Client: The target is ribonuclease Z from Flavobacteriia: MKIDQNSKYTLLYADEENIKVFLEKLNNELDNLEKENIIVTFSDNFKRKKEDFLLFLDIAAHKKELGTSFVLVYKDIDADDYPEDFNIVPTLTEAEDILDMEAMERELGF

The starting minibinder is: GKEIPRDFKRALRLARRIYDLYKELKAKPEVDRDIVREIYRLGGIFIRKSIKVYRKVINEEPDPKTAKRTLKRLKKLLRIFKDAMELVAPF

Folding the sequences together gives this model.
């Protein structure tokens, strides 16, 4: 797992053997990232099934309760496979747009 | 298509600019009418850009899943804009 931080979010790059190894590492980092917006990207050869992204639902819910945003970036996704409020998009630009929109929603009281 | 994500980001930046101007308006001891006018000017531009995004999605996006996702985000952005303009309205 590679970590790159900027003023708006922490970018996580998942390059582990599988999603469960990545999730173990991510869960160990969550306390350090408590106040951070998180965007997760994946290596081109990252092994996964489309159902595996549902394993992030609890982390996403936790980040929302903390007043932060959590977004997955994966280029070959069908958003209809996931709950409506689960943030998974094919590009980093769309993920950054979601962070901006959610920040504005929080400030406006949504 | 890179044109639709670019146009969406432009609309989003306008919404953020309007919100930032609202914060500036609220922070001043007296109502700054120049800020109010700028907010409404940008609001008009935001509406035109949002219509452009909508039209491009309907006419130019070949993937129905991408079109649906983009329109859902555009609807949410329009709600953010509407709520921001309601905060400005009393000024």
């Amino acid at each position: 797992m590679k970590i790159d931080q900027n003023s708006k979010y922490t970018l996580l790059y998942a390059d582990e053997e599988n999603i469960k190894v990545f999730l173990e590492k991510l869960n160990n980092e969550l306390d350090n990232l408590e106040k951070e917006n998180i965007i997760v990207t994946f290596s081109d050869n990252f092994k996964r099934k489309k159902e595996d992204f549902l394993l992030f639902l609890d982390i996403a819910a936790h980040k929302k309760e903390l007043g932060t945003s959590f977004v997955l970036v994966y280029k070959d996704i069908d958003a209809d496979d996931y709950p409506e409020d689960f943030n998974i998009v094919p590009t980093l630009t769309e993920a950054e747009d979601i962070l901006d929109m959610e920040a504005m929603e929080r400030e406006l009281g949504f | 298509g890179k044109e639709i994500p670019r146009d969406f980001k432009r609309a989003l930046r306008l919404a953020r600019r309007i919100y930032d101007l609202y914060k500036e308006l609220k922070a001043k001891p007296e109502v700054d009418r120049d800020i109010v006018r700028e907010i409404y000017r940008l609001g008009g531009i935001f509406i035109r850009k949002s219509i452009k995004v909508y039209r491009k999605v309907i006419n130019e996006e070949p993937d129905p899943k991408t079109a649906k996702r983009t329109l859902k985000r555009l609807k949410k952005l329009l709600r953010i804009f509407k709520d921001a303009m309601e905060l400005v309205a009393p000024f």

Consultant: Every structure and effect on binding discussed here is a computed prediction, not a measurement.

Client: What does Y19D do in the binder's first helix?

Consultant: It is predicted to be deleterious. Tyr19 rests against the target's Glu107 and Leu108, whereas the aspartate design has no reliable pose. Losing the ring and placing an acid near Glu107 may both hurt. The starting design remains the incumbent.

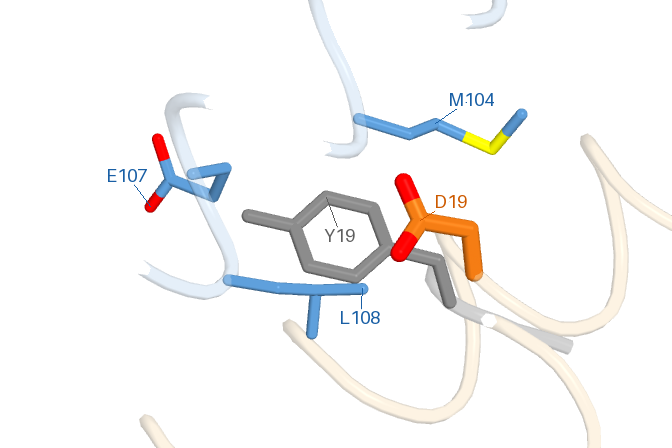
Y19D overlaid on the incumbent's pose, with the old side chain gray, the new one orange and target Met104, Glu107 and Leu108 blue. In every panel, a dashed line is a polar contact in that particular model; only those that persist from model to model count as bonds in the text.

Client: And K23L+R73Y?

Consultant: Predicted affinity is much higher, and this becomes the incumbent. In helix 3, Arg73 forms a salt bridge with target Glu94. Tyrosine hydrogen-bonds to that acid and also reaches Ile98 and Met101, while binder Ile4 settles against Glu94. Position 23 makes no lasting contact either way, so added nonpolar packing at 73 is the likelier cause, though neither substitution is tested alone.

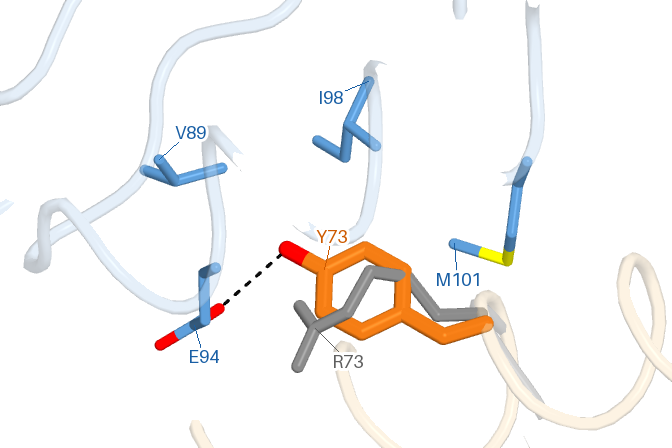
R73Y with target Val89, Glu94, Ile98 and Met101.

Client: What about K76Q?

Consultant: It is predicted to bind far worse. Lys76, in helix 3, lies against target Met101 and pairs with Glu105. With glutamine the binder cannot be placed confidently, suggesting that the positive charge matters.

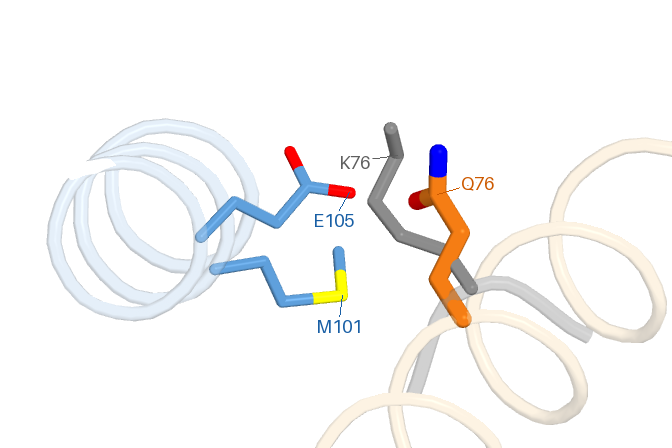
K76Q overlaid on the incumbent's pose, beside target Met101 and Glu105.

Client: How does K9F fare?

Consultant: Predicted affinity is much lower. Lys9, in helix 1, forms a salt bridge with target Asp97, and the phenylalanine design yields no dependable pose. A bulky nonpolar ring is probably a poor partner for that carboxylate.

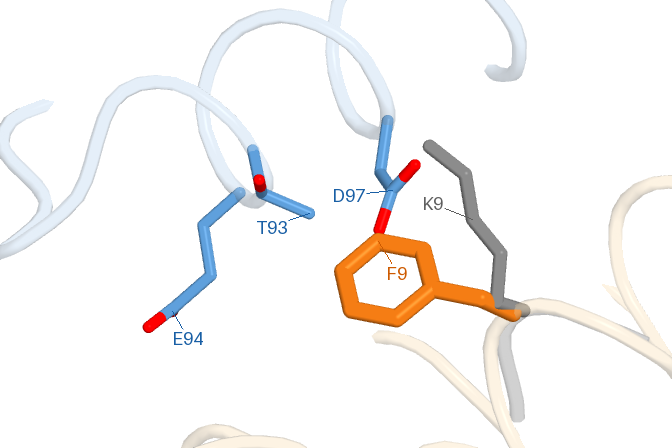
K9F overlaid on the incumbent's pose, beside target Thr93, Glu94 and Asp97.

Client: And K9T+A15L?

Consultant: The pair is predicted to be neutral and is not kept. Thr9 replaces the salt bridge to target Asp97 with a hydrogen bond, so a polar partner may suffice there. Leu15 touches target Met104, as alanine does. Elsewhere, binder Ile4 and Tyr73 lose Glu94, while binder Leu12, Arg69 and Lys72 gain packing that may compensate.

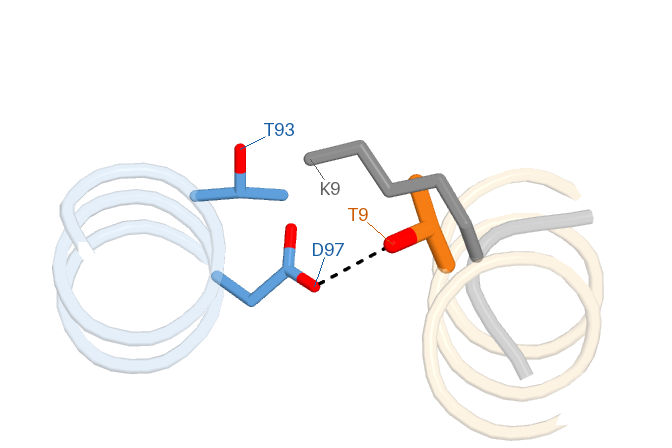
K9T with target Thr93 and Asp97.

Client: What happens with Y73G+K76R?

Consultant: This design is predicted to bind far worse. Glycine gives up the tyrosine's contacts with target Glu94 and Ile98 and only grazes Met101. Arg76 keeps the bridge to target Glu105 and adds one to Glu102, so the missing side chain at 73 looks the likelier cause.

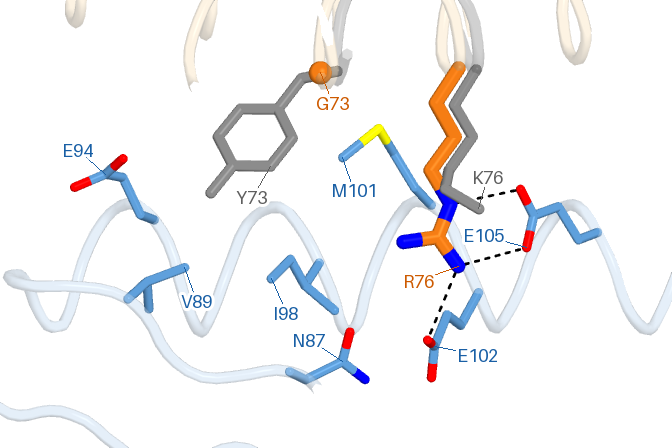
Y73G+K76R with target Glu94, Ile98, Met101, Glu102 and Glu105.

Client: What about D83R, further along helix 3?

Consultant: It is predicted to be beneficial and joins the incumbent. Asp83 touches only target Phe110. Arginine keeps that contact, lies against Leu108 and hydrogen-bonds to its backbone. A longer side chain that donates hydrogen bonds plausibly suits this end of the acidic target.

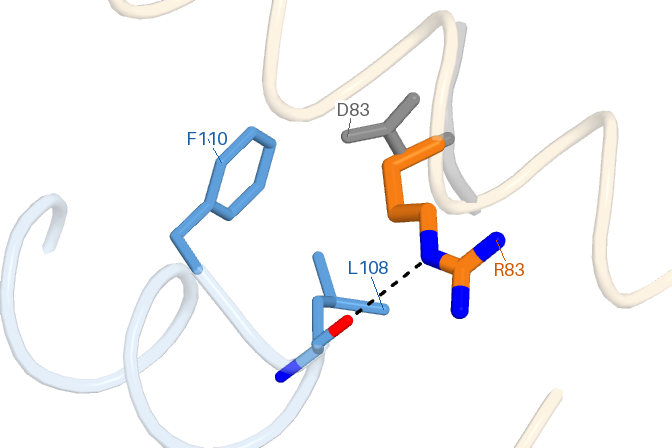
D83R with target Leu108 and Phe110.

Client: And R37E+Y73D?

Consultant: Predicted affinity is far lower, with no trustworthy pose. Arg37, in helix 2, has no stable target contact, while Tyr73 covers target Glu94, Ile98 and Met101. Aspartate would sacrifice packing and could repel Glu94, but both substitutions make the binder more negative, so either may contribute.

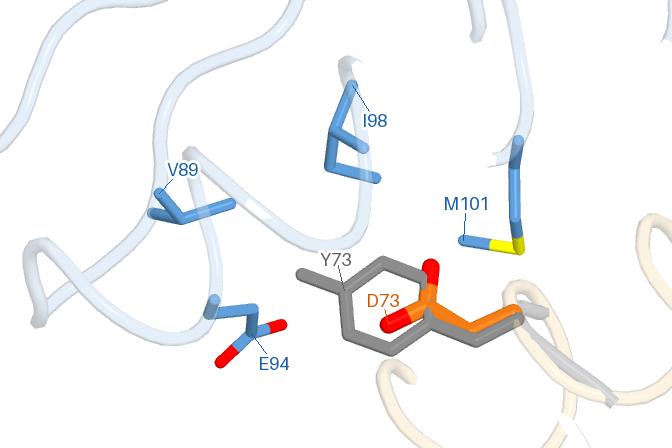
Y73D with target Val89, Glu94, Ile98 and Met101.

Client: How about Y73G+A84L?

Consultant: Together they are predicted to be strongly deleterious. Leu84, in helix 3, meets target Leu108, which alanine hardly reaches. However, Gly73 again abandons Glu94 and Ile98, and binder Ile4 and Ile80 lose contacts too. The leucine apparently cannot make up for this.

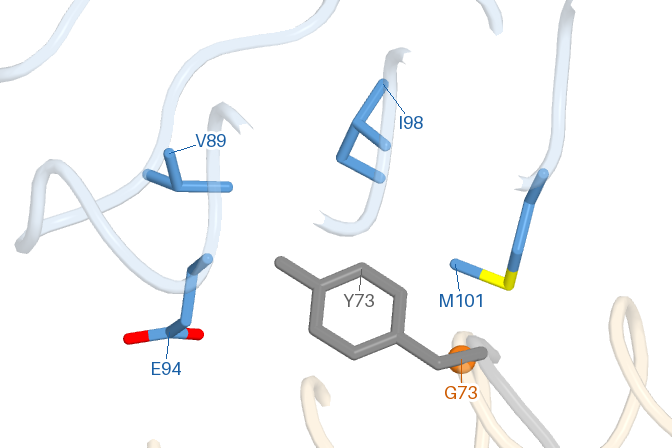
Y73G with target Val89, Glu94, Ile98 and Met101.

Client: What does R16Q do?

Consultant: It is predicted to be neutral, so Arg16 stays. Glutamine loses the salt bridge to target Asp100 but rests against both Asp100 and Met104, and its helix 1 neighbours Phe8, Lys9 and Ala15 gain packing. That bridge appears dispensable.

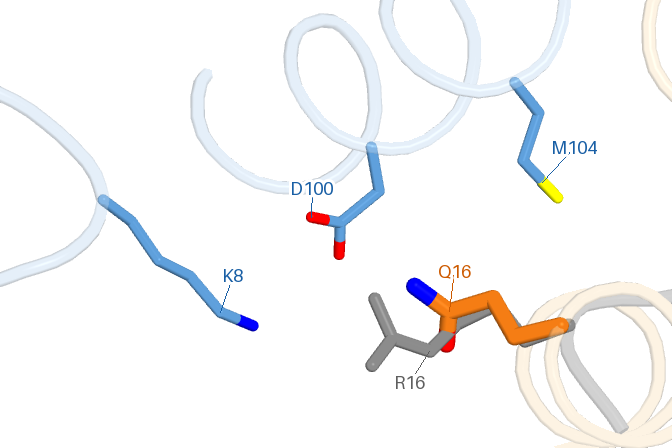
R16Q with target Lys8, Asp100 and Met104.

Client: And R79Y+A84L?

Consultant: Predicted affinity is about the same, and the incumbent stands. Either residue at 79 touches target Phe110. Leu84 gains Leu108, but binder Ile80 loses it and binder Leu77 loses Met101, so packing seems redistributed rather than increased.

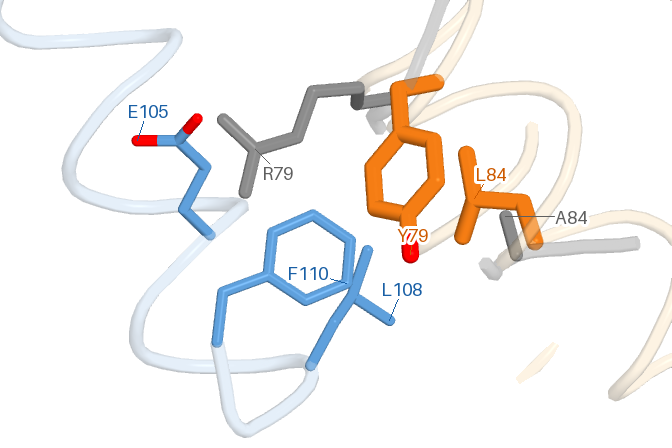
R79Y+A84L with target Glu105, Leu108 and Phe110.

Client: What about K76R alone?

Consultant: It is predicted to bind better and becomes the incumbent. Like lysine, arginine lies along target Met101 and pairs with Glu105, but its broad guanidinium group also bridges to Glu102, which probably explains the gain. This supports glycine as the problem in Y73G+K76R.

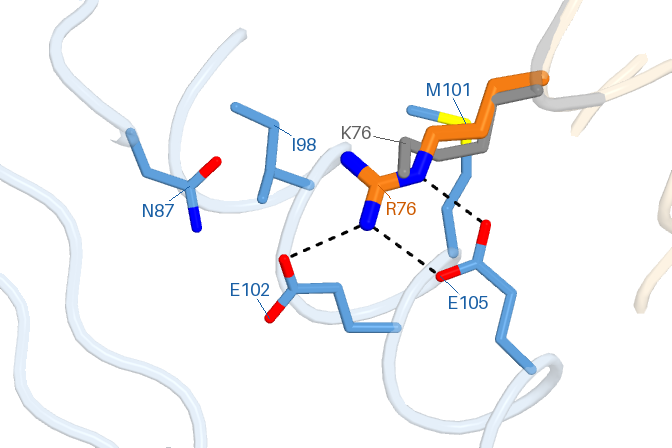
K76R with target Met101, Glu102 and Glu105.

Client: And next to it, L77E?

Consultant: That is predicted to be strongly deleterious. Leu77 sits against target Met101, which glutamate scarcely reaches, and binder Arg76 loses its packing against Glu102. A carboxylate likely fits badly beside a methionine surrounded by acids.

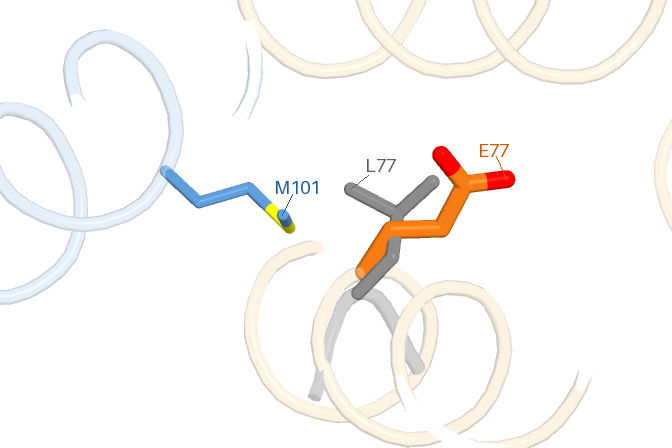
L77E with target Met101.

Client: How does F8Y+R76K compare?

Consultant: It is predicted to bind far worse. Binder Phe8 contacts target Asp97 and Met101; tyrosine hydrogen-bonds to Asp97 but leaves Met101. Lys76 gives up Glu102, and binder Leu12 and Ala15 also lose contacts. The drop seems larger than undoing K76R would explain, so the added hydroxyl probably carries its own cost.

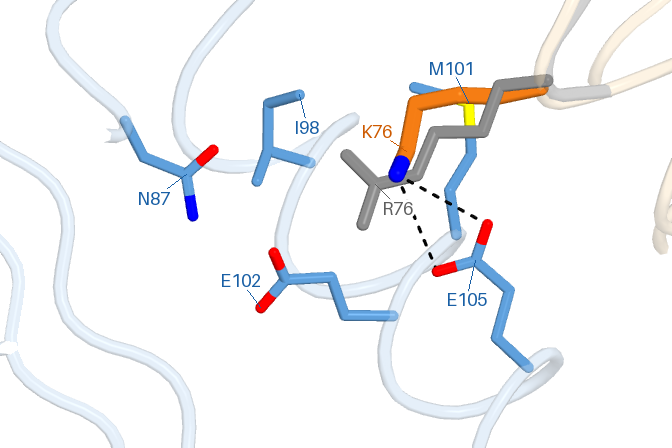
R76K with target Met101, Glu102 and Glu105.

Client: And L12I+R76K?

Consultant: Predicted affinity is lower. In helix 1, Ile12 keeps the leucine's contact with target Asp97 but trades Asp100 for Met101. Lys76 again loses Glu102, which could account for the result by itself, leaving the isoleucine's effect unclear.

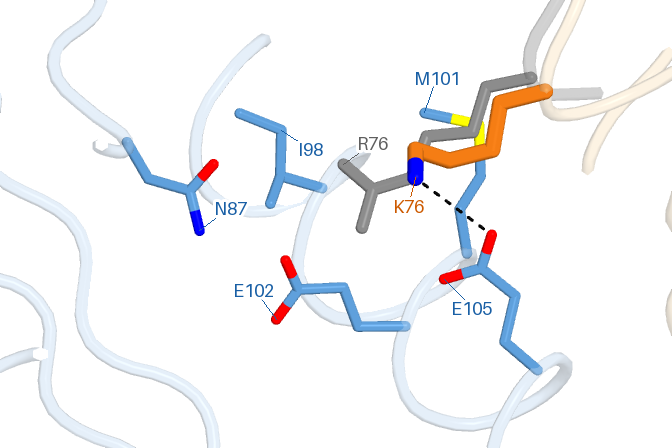
R76K beside target Ile98, Met101, Glu102 and Glu105.

Client: What about Y19V+Y73N?

Consultant: The pair is predicted to be neutral and is not adopted. Val19 loses target Glu107 but keeps Leu108 and adds Met104. Asn73 loses Ile98 yet preserves the Glu94 hydrogen bond and the Met101 contact. Binder Tyr22 and Leu23 gain packing, though binder Asp20 comes close to the like-charged Glu107. Neither ring seems essential when smaller residues retain part of its role.

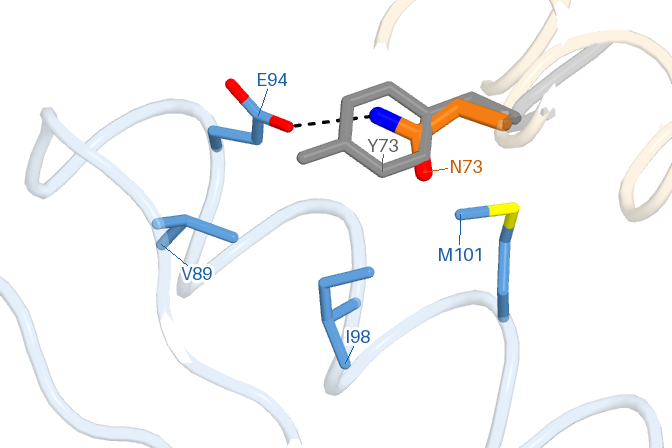
Y73N with target Val89, Glu94, Ile98 and Met101.

Client: Which design is best overall?

Consultant: The one carrying K23L+R73Y+K76R+D83R, which is predicted to bind far better than the start: GKEIPRDFKRALRLARRIYDLYLELKAKPEVDRDIVREIYRLGGIFIRKSIKVYRKVINEEPDPKTAKRTLKYLKRLLRIFKRAMELVAPF

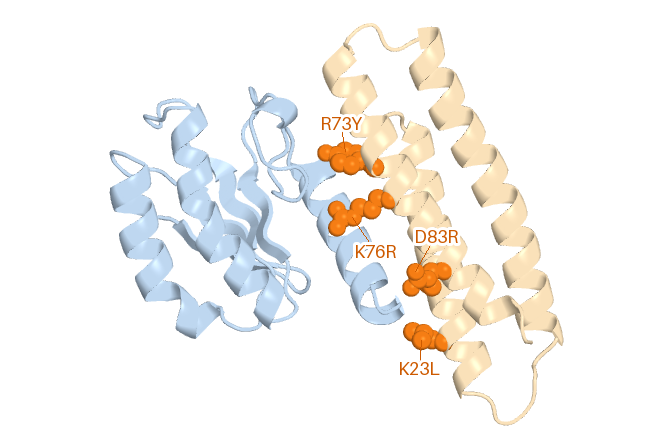
The final complex, with the target pale blue, the binder pale orange and side chains that differ from the start as orange spheres.

Client: So what does this target want from a binder?

Consultant: The predictions favor helices 1 and 3 covering the target's nonpolar Ile98, Met101, Met104 and Leu108, with basic or polar residues meeting the surrounding acids.

On binder helix 3, they favor a residue at 73 that can both hydrogen-bond to Glu94 and touch Met101: tyrosine, or asparagine alongside Val19. Position 76 needs a positive charge, preferably arginine, while leucine suits 77 and arginine suits 83. Ile80 adds nonpolar packing, and Lys65, Lys68 and Arg69 pair with target Asp78, Asp80 and Glu94, though no substitution tests these. On binder helix 1, they favor a polar partner for Asp97 at 9, packing against Leu108 at 19 and probably phenylalanine at 8, while 16 tolerates glutamine.

They disfavor acids at binder positions 19 and 77, phenylalanine at 9 and glutamine at 76. Judging from paired substitutions, glycine and aspartate at 73 are also best avoided.